# Side-chain changes in a minibinder against a DUF538 family protein

Target, a DUF538 family protein from Mesangiospermae: MAEKEGGMVKKGHDEGLKLAVSILQKFELPQGVLPLAGVIEVGFVESTGYMWIVQEKKVEHEFKLISKLVSYDNEITGYIEKKRIKKLKGVKAKELVLWPPVSEITVDEPPTGKIHFKSLAGITKTFPVEAFA

Starting design, a 94-residue minibinder: NEEEERMEIYFELLARLYAFSKVEDDNEDIFENMKVAVKAILKLIKEEGKEDSEEYKEIKALYKELKKYIDEKDYDKARETTRKLIKIILRYLQ

Computed backbone of the complex, before any changes:
């Protein structure tokens, strides 16, 4: 895939998780937004901000502080920039019986303590950043 | 009040269905959610004992068409079918 060209790649859970966490930290995003399990591979293209994450299987994670269930596909991709993930794929947040795909995650600048999840269908949900620490 | 809660669920599902129909991206998750929303609405109508209504029959038939178009990856027709579904569901709720 052309988006992955020139990317740094780490394979295996420990090295992959370390890379993913370092990317989130570098771009001032809470690491808990991507509660990864069984990581096979993580890649990052510094020039474009393209990140990909491959996990062994789909993960459903409950963020208990906000009572939200979020699913993380076996492959997650997005474009990372300061306090923002754009064109996110592989993440869905449960609403009622539905699983709308999340297309963007944004942390406020200047800080307000809030993080925003925008669905591909245009609906934005706002939560305290503490839920994702 | 159960009747008010049920109406809220209907309108929330409709609002999501409408929002999904406006997404121009051919993201498969959007279309899977369309199917789930329509199936949930069919279940609500059935639980009200209205399976014999003309609207239920029309929704069920269009739901089968929606699934077919999604399976064929004919996303334009899937969106058109969803818009038809929204109109009929609104008629049922009047």
């Amino acid at each position: 895939m052309a988006e992955k060209e020139g990317g740094m790649v780490k394979k295996g859970h420990d090295e992959g998780l370390k890379l993913a966490v370092s990317i989130l930290q570098k771009f001032e995003l809470p690491q808990g937004v991507l509660p990864l399990a069984g990581v096979i591979e993580v890649g990052f293209v510094e020039s474009t901000g393209y990140m990909w994450i491959v996990q062994e299987k789909k993960v459903e994670h409950e963020f208990k502080l906000i009572s939200k269930l979020v699913s993380y596909d076996n492959e997650i991709t997005g474009y990372i920039e300061k306090k923002r993930i754009k064109k996110l794929k592989g993440v869905k947040a449960k609403e009622l019986v539905l699983w709308p795909p999340v297309s963007e995650i944004t942390v406020d600048e200047p800080p307000t303590g809030k993080i925003h999840f925008k669905s591909l269908a245009g609906i934005t949900k706002t939560f305290p950043v503490e839920a994702f620490a | 009040n159960e009747e008010e809660e049920r109406m809220e669920i209907y309108f929330e599902l409709l609002a999501r269905l409408y929002a999904f129909s406006k997404v121009e991206d051919d993201n498969e998750d959007i279309f899977e959610n369309m199917k789930v929303a329509v199936k949930a609405i069919l279940k609500l109508i059935k639980e009200e004992g209205k399976e014999d209504s003309e609207e239920y029959k029309e929704i069920k038939a269009l739901y089968k068409e929606l699934k077919k178009y999604i399976d064929e990856k004919d996303y334009d027709k899937a969106r058109e079918t969803t818009r038809k579904l929204i109109k009929i569901i609104l008629r049922y709720l009047q």

## The site

The site consists mainly of two loop segments of the target, Glu95 to Pro101 and Leu120 to Ala121, flanked by the strand residues Lys92 and Ile123. Much of it is nonpolar, including Leu96, Val97, Leu98, Trp99 and the prolines at 100 and 101. The binder meets this surface with helix 1, helix 2 and the loop between them. At the start, binder Arg16 and Asp29 form salt bridges with target Glu95 and Lys92, respectively, and binder Asn33 lies against target Trp99 and hydrogen-bonds to its backbone.

All structures and binding effects described here are inferred by computation, not observed in experiments. Each candidate is built from the best design so far and compared with it. Changes are always to the binder.

## Helix 2 and the preceding loop

The first candidate has leucine in place of Ala40, in helix 2, and predicted affinity falls sharply. Ala40 only grazes target Val97, so a longer nonpolar side chain could in principle add contact. The candidate has no reliable placement on the target, however, which may mean that there is little room at this position. Alanine stays.

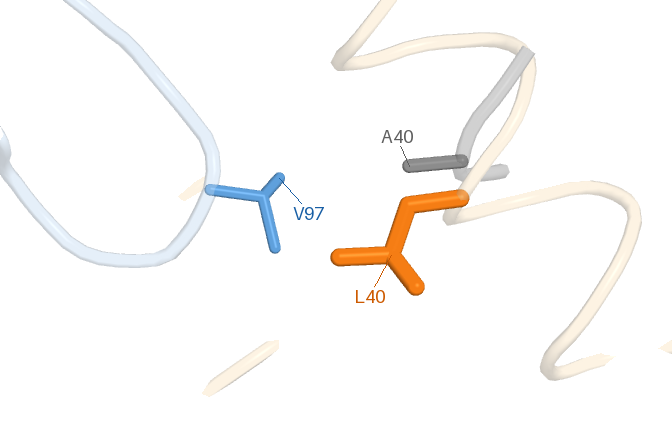
Leucine in place of Ala40 near target Val97, with the old side chain in gray, the new one in orange and target residues in blue. Only one of the repeated predictions is pictured each time, with dashes for its possible hydrogen bonds; only those that persist from model to model count as bonds in the text.

With alanine in place of Asp29, also in helix 2, the modelled interface deteriorates severely. The aspartate lies against target Lys92 and Pro101 and pairs its charge with the lysine, although it is also near the like charge of target Asp73. Alanine removes both the attraction and the repulsion, and the binding geometry becomes uncertain. The salt bridge appears to be worth more than the repulsion costs, and Asp29 is kept.

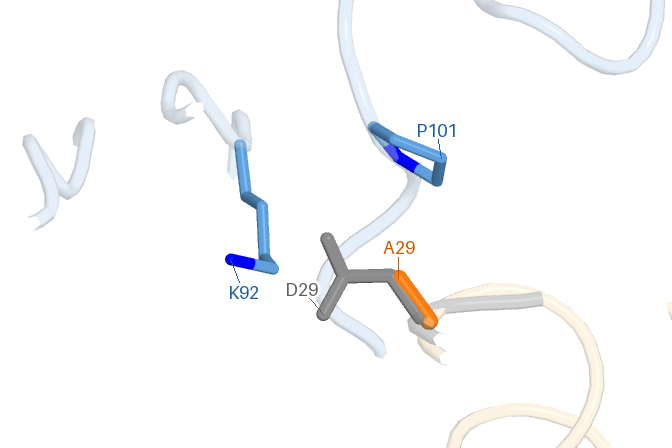
Alanine in place of Asp29, with target Lys92 and Pro101.

Tryptophan in place of Asp25, in the loop, has a strongly negative predicted effect. Asp25 rests against target Leu120, a plausible partner for an aromatic ring, yet no dependable complex emerges. The bulky indole may be hard to accommodate, or may disturb the loop's shape. The change is dropped.

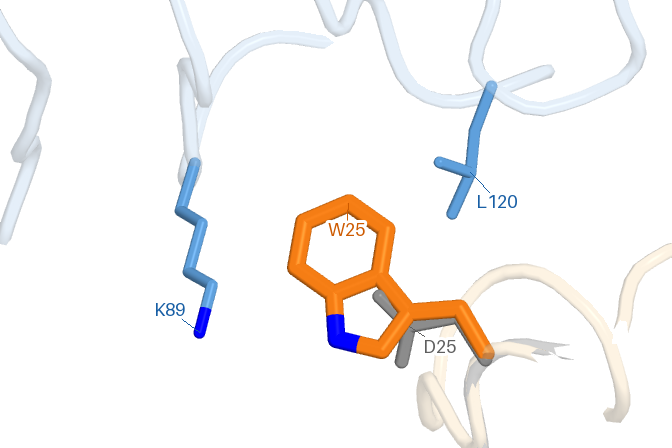
Tryptophan in place of Asp25, overlaid on the earlier design's pose, with target Lys89 and Leu120.

## Helix 1 and its neighbours across the interface

The next candidate combines lysine in place of Arg16, asparagine in place of Asp29, valine in place of Ile30 and methionine in place of Ala40. Predicted affinity drops steeply, and the binder's position is unresolved. Lysine keeps the charge that Arg16 offers target Glu95, but with a different reach and shape. Asparagine cannot form the salt bridge to target Lys92, valine shortens a side chain that meets target Pro101 and Leu120, and methionine again enlarges position 40. The loss cannot be assigned to any one change, and none is retained.

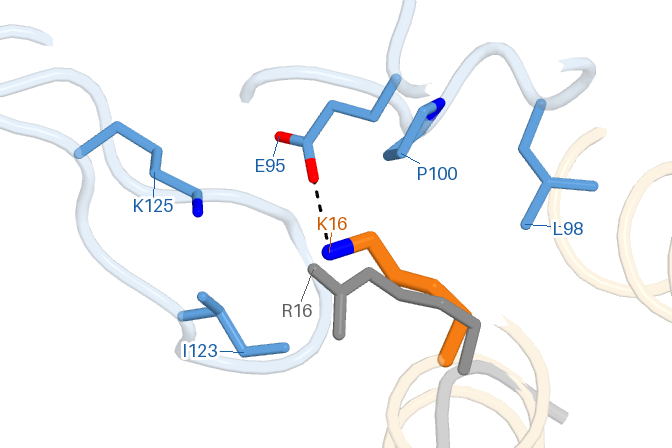
Lysine in place of Arg16, with target Glu95, Leu98, Pro100, Ile123 and Lys125.

Glutamine in place of Leu13, in helix 1, makes the modelled interface deteriorate greatly. Leu13 sits against target Leu96 and Leu98 in a purely hydrophobic contact. With glutamine, the model finds no convincing arrangement, probably because an amide gives up hydrogen bonds to water and receives none from the leucine side chains. Leu13 remains.

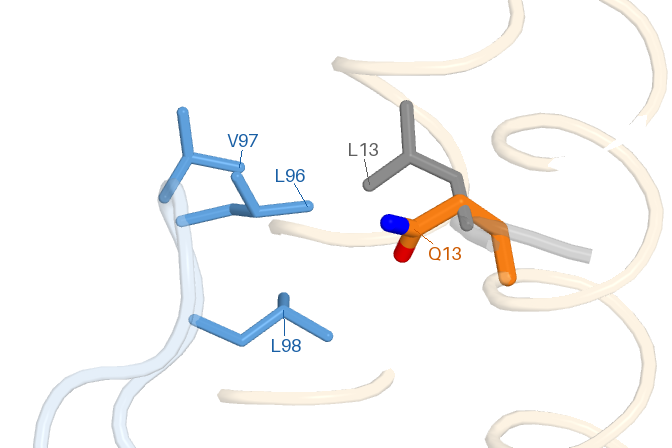
Glutamine in place of Leu13, with target Leu96, Val97 and Leu98.

When isoleucine stands in place of Phe20, further along helix 1, the predicted effect is strongly negative. The phenyl ring spans target Leu98, Pro100 and Ala121, touching both loop segments. Isoleucine is hydrophobic too, but shorter and branched near the backbone, and it leaves the docking in doubt. This spot seems to need the ring's reach and flat shape, so the change is discarded.

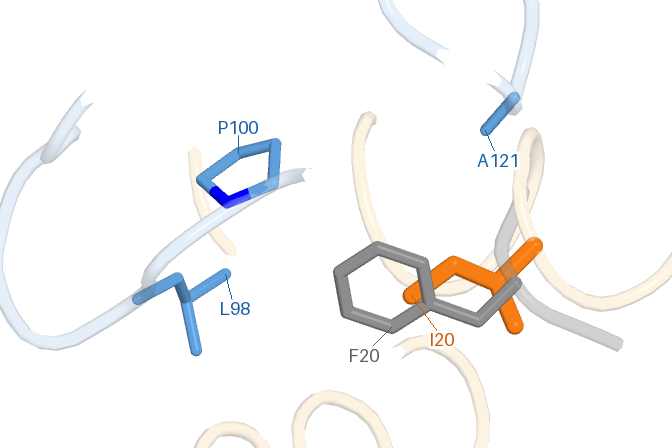
Isoleucine in place of Phe20, with target Leu98, Pro100 and Ala121.

## The loop, helix 2 and outlying positions

Another candidate carries arginine in place of Met7, glutamine in place of Asp25, tyrosine in place of Arg79 and alanine in place of Leu85. Predicted affinity falls. Position 7 in helix 1 and positions 79 and 85 in helix 4 have no lasting contact with the target before or after, while Gln25 meets target Leu120 more lightly than the aspartate does. These contacts explain little, and an effect on the binder's own fold is possible. The set is not adopted.

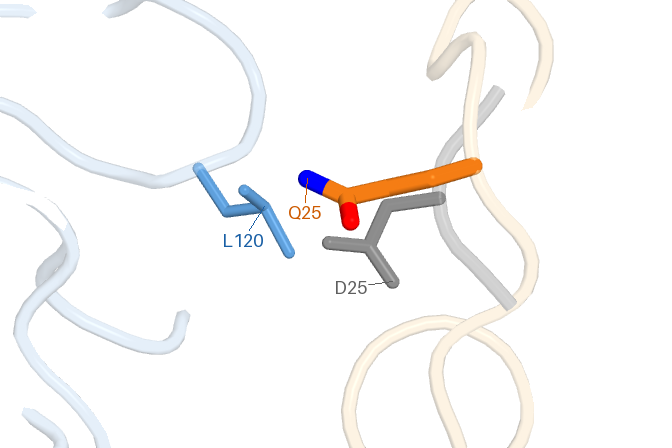
Glutamine in place of Asp25, with target Leu120.

Valine in place of Ala37, in helix 2, has a negative predicted effect. The alanine methyl group lies directly against target Leu98, and with valine the complex cannot be modelled with assurance. Branching may crowd this close fit, and valine also favors helices less than alanine does. Ala37 is kept.

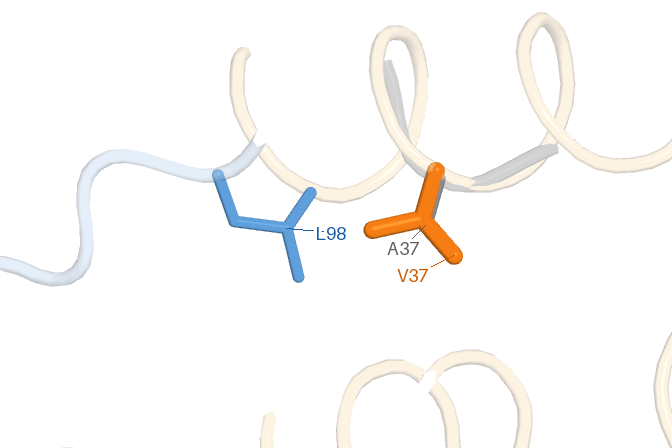
Valine in place of Ala37, overlaid on the earlier design's pose, with target Leu98.

Asparagine in place of Leu13, glutamate in place of Val23, glutamine in place of Asp29 and tyrosine in place of Asn33 come together in one candidate. The modelled interface deteriorates drastically, leaving no trustworthy binding mode. Polar groups replace the hydrophobic side chains that face target Leu96 and Leu98 (position 13) and Leu120 and Ala121 (position 23). The charge opposite target Lys92 disappears, as does the amide that bonds to the backbone of target Trp99. Any of these could contribute, and all are set aside.

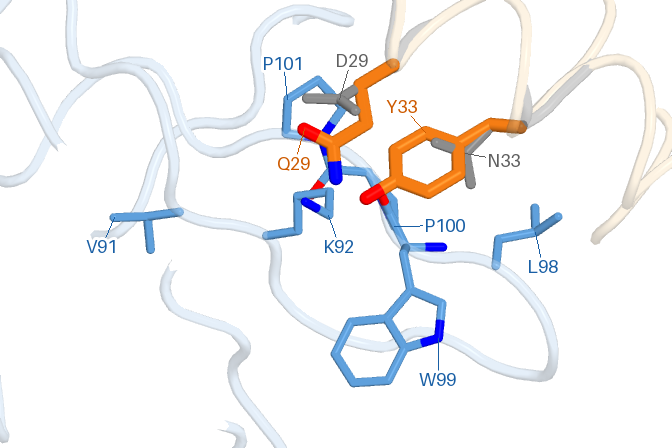
Tyrosine in place of Asn33 and glutamine in place of Asp29, overlaid on the earlier design's pose, with target residues including Lys92, Trp99 and Pro101.

## Helix 1 and the adjoining loop

With arginine in place of Glu12, in helix 1, predicted affinity rises. Both side chains lie against target Leu96, so the direct contacts do not account for the gain. A reasonable inference is that a positive charge suits the surroundings of target Glu95 better than a negative one, although no salt bridge from Arg12 appears in this model. This candidate becomes the best design so far.

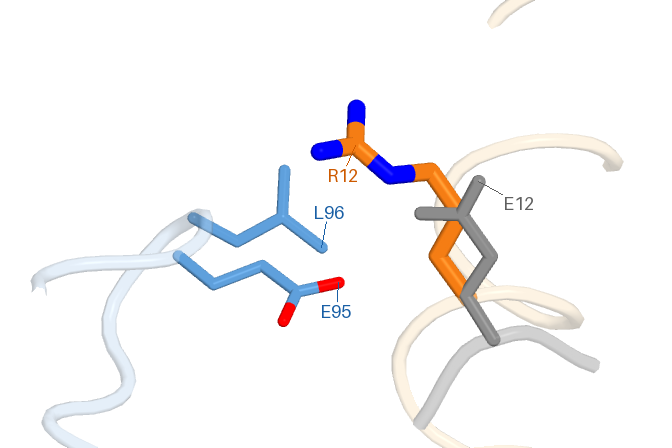
Arginine in place of Glu12, with target Glu95 and Leu96.

On that background, tyrosine in place of Phe20 has a negative predicted effect. The ring keeps target Ala121 but loses Leu98 and Pro100, and binder Val23 parts from target Leu120. Binder Arg12 takes over the salt bridge to target Glu95 from Arg16, and binder Asn33 gains contact with target Leu98. The added hydroxyl seems to fit this nonpolar spot poorly and to shift the binder. Phenylalanine stays.

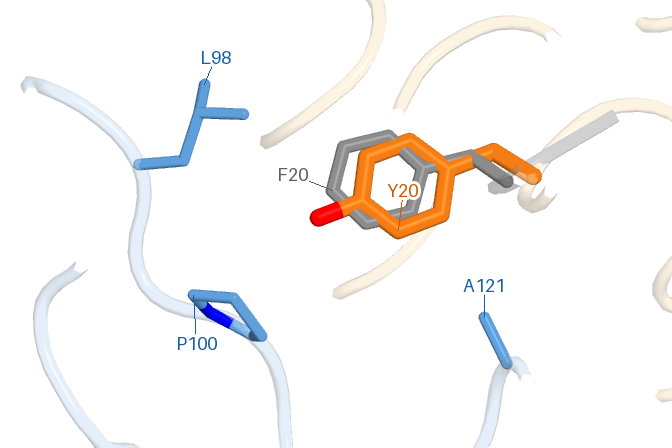
Tyrosine in place of Phe20, with target Leu98, Pro100 and Ala121.

The modelled interface deteriorates greatly with valine in place of Phe20. Valine loses target Leu98 and Pro100 and only brushes Ala121, while binder Val23 and Ile30 lose target Leu120 and Pro101, respectively. The bridge to target Glu95 again passes from Arg16 to Arg12, and binder Ala19 reaches target Ile123, but these gains do not compensate. As with isoleucine, a smaller branched side chain apparently cannot fill the ring's space, and it is not kept.

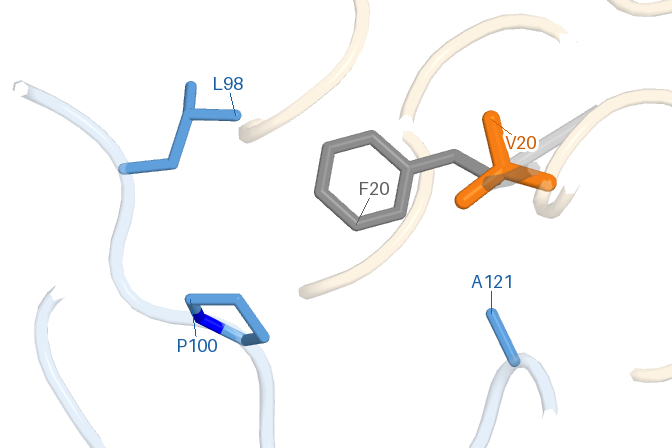
Valine in place of Phe20, with target Leu98, Pro100 and Ala121.

A further candidate has lysine in place of Arg12, asparagine in place of Phe20, alanine in place of Asp25 and arginine in place of Asn27. Predicted affinity falls a long way, and the binder's orientation is uncertain. Lysine preserves the charge beside target Leu96, while both loop changes alter side chains next to target Leu120. Given the other results at position 20, a small polar residue there is a likely cause, though it is not tested alone. None of these changes goes forward.

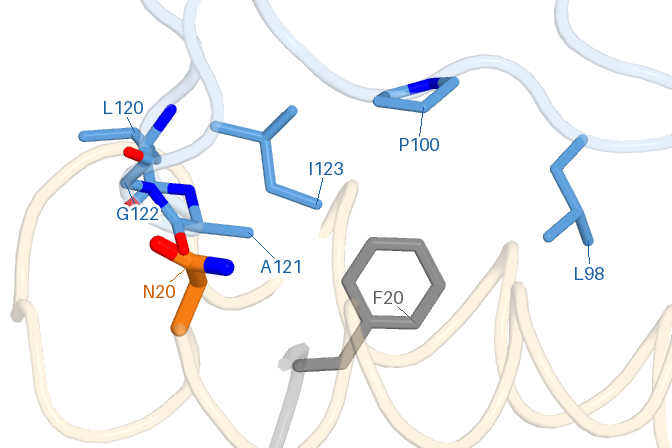
Asparagine in place of Phe20, overlaid on the earlier design's pose, with target residues including Leu98, Pro100 and Ala121.

Isoleucine in place of Asp25 leaves predicted affinity essentially unchanged. In the best design so far, Asp25 only skims target Leu120, and isoleucine does the same. The position seems too peripheral for added hydrophobicity to help, and the earlier tryptophan result is unlikely to reflect loss of the charge alone. Aspartate is retained.

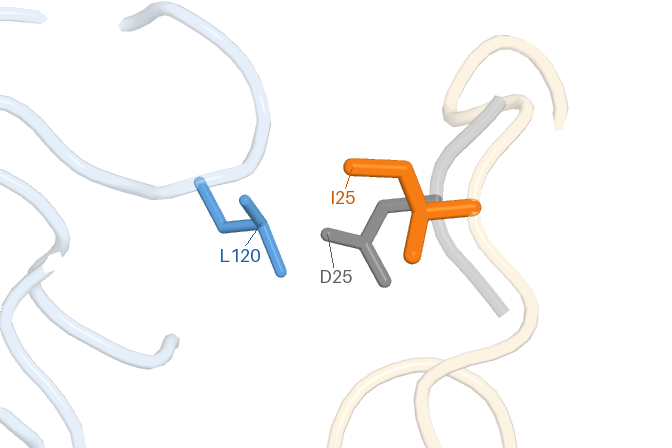
Isoleucine in place of Asp25, with target Leu120.

With histidine in place of Arg16, the modelled interface improves greatly. Arg16 bridges to target Glu95 and lies along Leu98, Pro100 and Ile123, but it also brings its charge close to target Lys125. The compact, mostly neutral histidine rests against Glu95, Leu98 and Ile123 without that repulsion, giving up the bridge and Pro100. Binder Arg12 now pairs with target Glu95, and binder Ala19 gains contact with target Ala121 and Ile123. The benefit plausibly comes from a closer fit and relief of the repulsion while Glu95 still has a partner. This is the new best design so far.

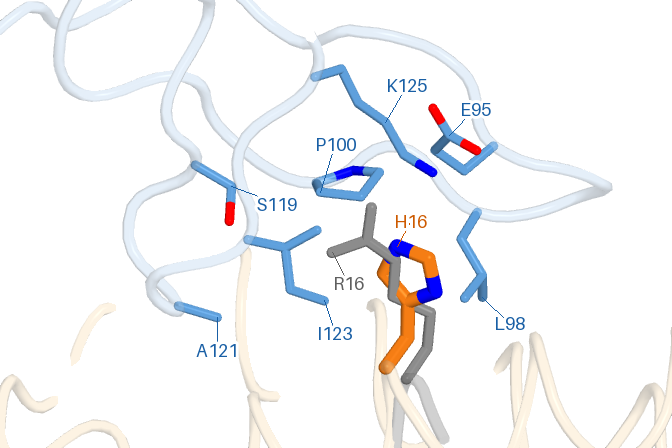
Histidine in place of Arg16, with target residues including Glu95, Leu98, Ile123 and Lys125.

Tyrosine in place of Leu13, isoleucine in place of Ala15, glutamate in place of Asp25 and asparagine in place of Asp52 are then introduced together. The predicted effect is positive. Tyr13 keeps target Leu96 and Leu98 and adds Val97, offering a broad nonpolar face that glutamine and asparagine lack. Ile15, like the alanine, only grazes target Ile123. Glu25 lightly touches target Leu120, with which Asp25 has no stable contact in the His16 design, and loop position 52 stays out of the interface. Tyr13 is the most evident explanation, but its share is not isolated. All four changes are carried forward.

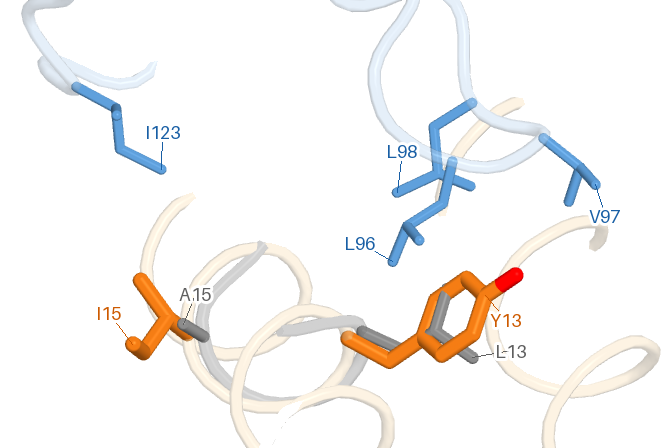
Tyrosine in place of Leu13 and isoleucine in place of Ala15, with target Leu96, Val97, Leu98 and Ile123.

## The complete interface

This last candidate is the best design overall, differing from the start by Arg12, Tyr13, Ile15, His16, Glu25 and Asn52. Its interface is modelled with confidence, and its predicted binding is far better than that of the starting design.

Final design: NEEEERMEIYFRYLIHLYAFSKVEEDNEDIFENMKVAVKAILKLIKEEGKENSEEYKEIKALYKELKKYIDEKDYDKARETTRKLIKIILRYLQ

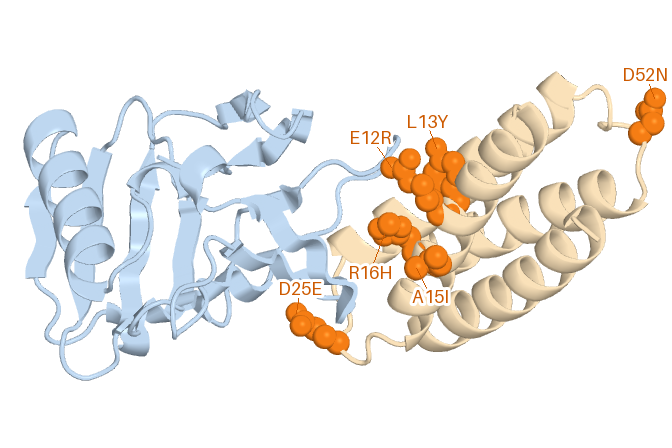
The final complex, with the target in pale blue, the binder in pale orange and side chains that differ from the start as orange spheres.

## What this target wants from a binder

The predictions favor close nonpolar packing around target Leu98 and its neighbours. Phenylalanine suits binder position 20 better than any alternative tried, and position 13 favors a large, mostly hydrophobic side chain such as leucine or tyrosine. Positions 37 and 40 do best as alanine. Binder Ala19, Val23, Asn27, Ile30 and Val36 complete the surface, and Asn33 bonds to the backbone of target Trp99, although none of these is tested alone.

For charge, the predictions favor aspartate at position 29 opposite target Lys92 and arginine at position 12 near target Glu95. With Arg12 present, they strongly prefer histidine to arginine at position 16, near target Lys125.

The models argue against small or polar replacements for Phe20, amide side chains at position 13, a neutral residue at position 29 and added bulk at positions 37 and 40. Position 25 tolerates isoleucine, and glutamate in the final combination, but tryptophan there is predicted to be costly.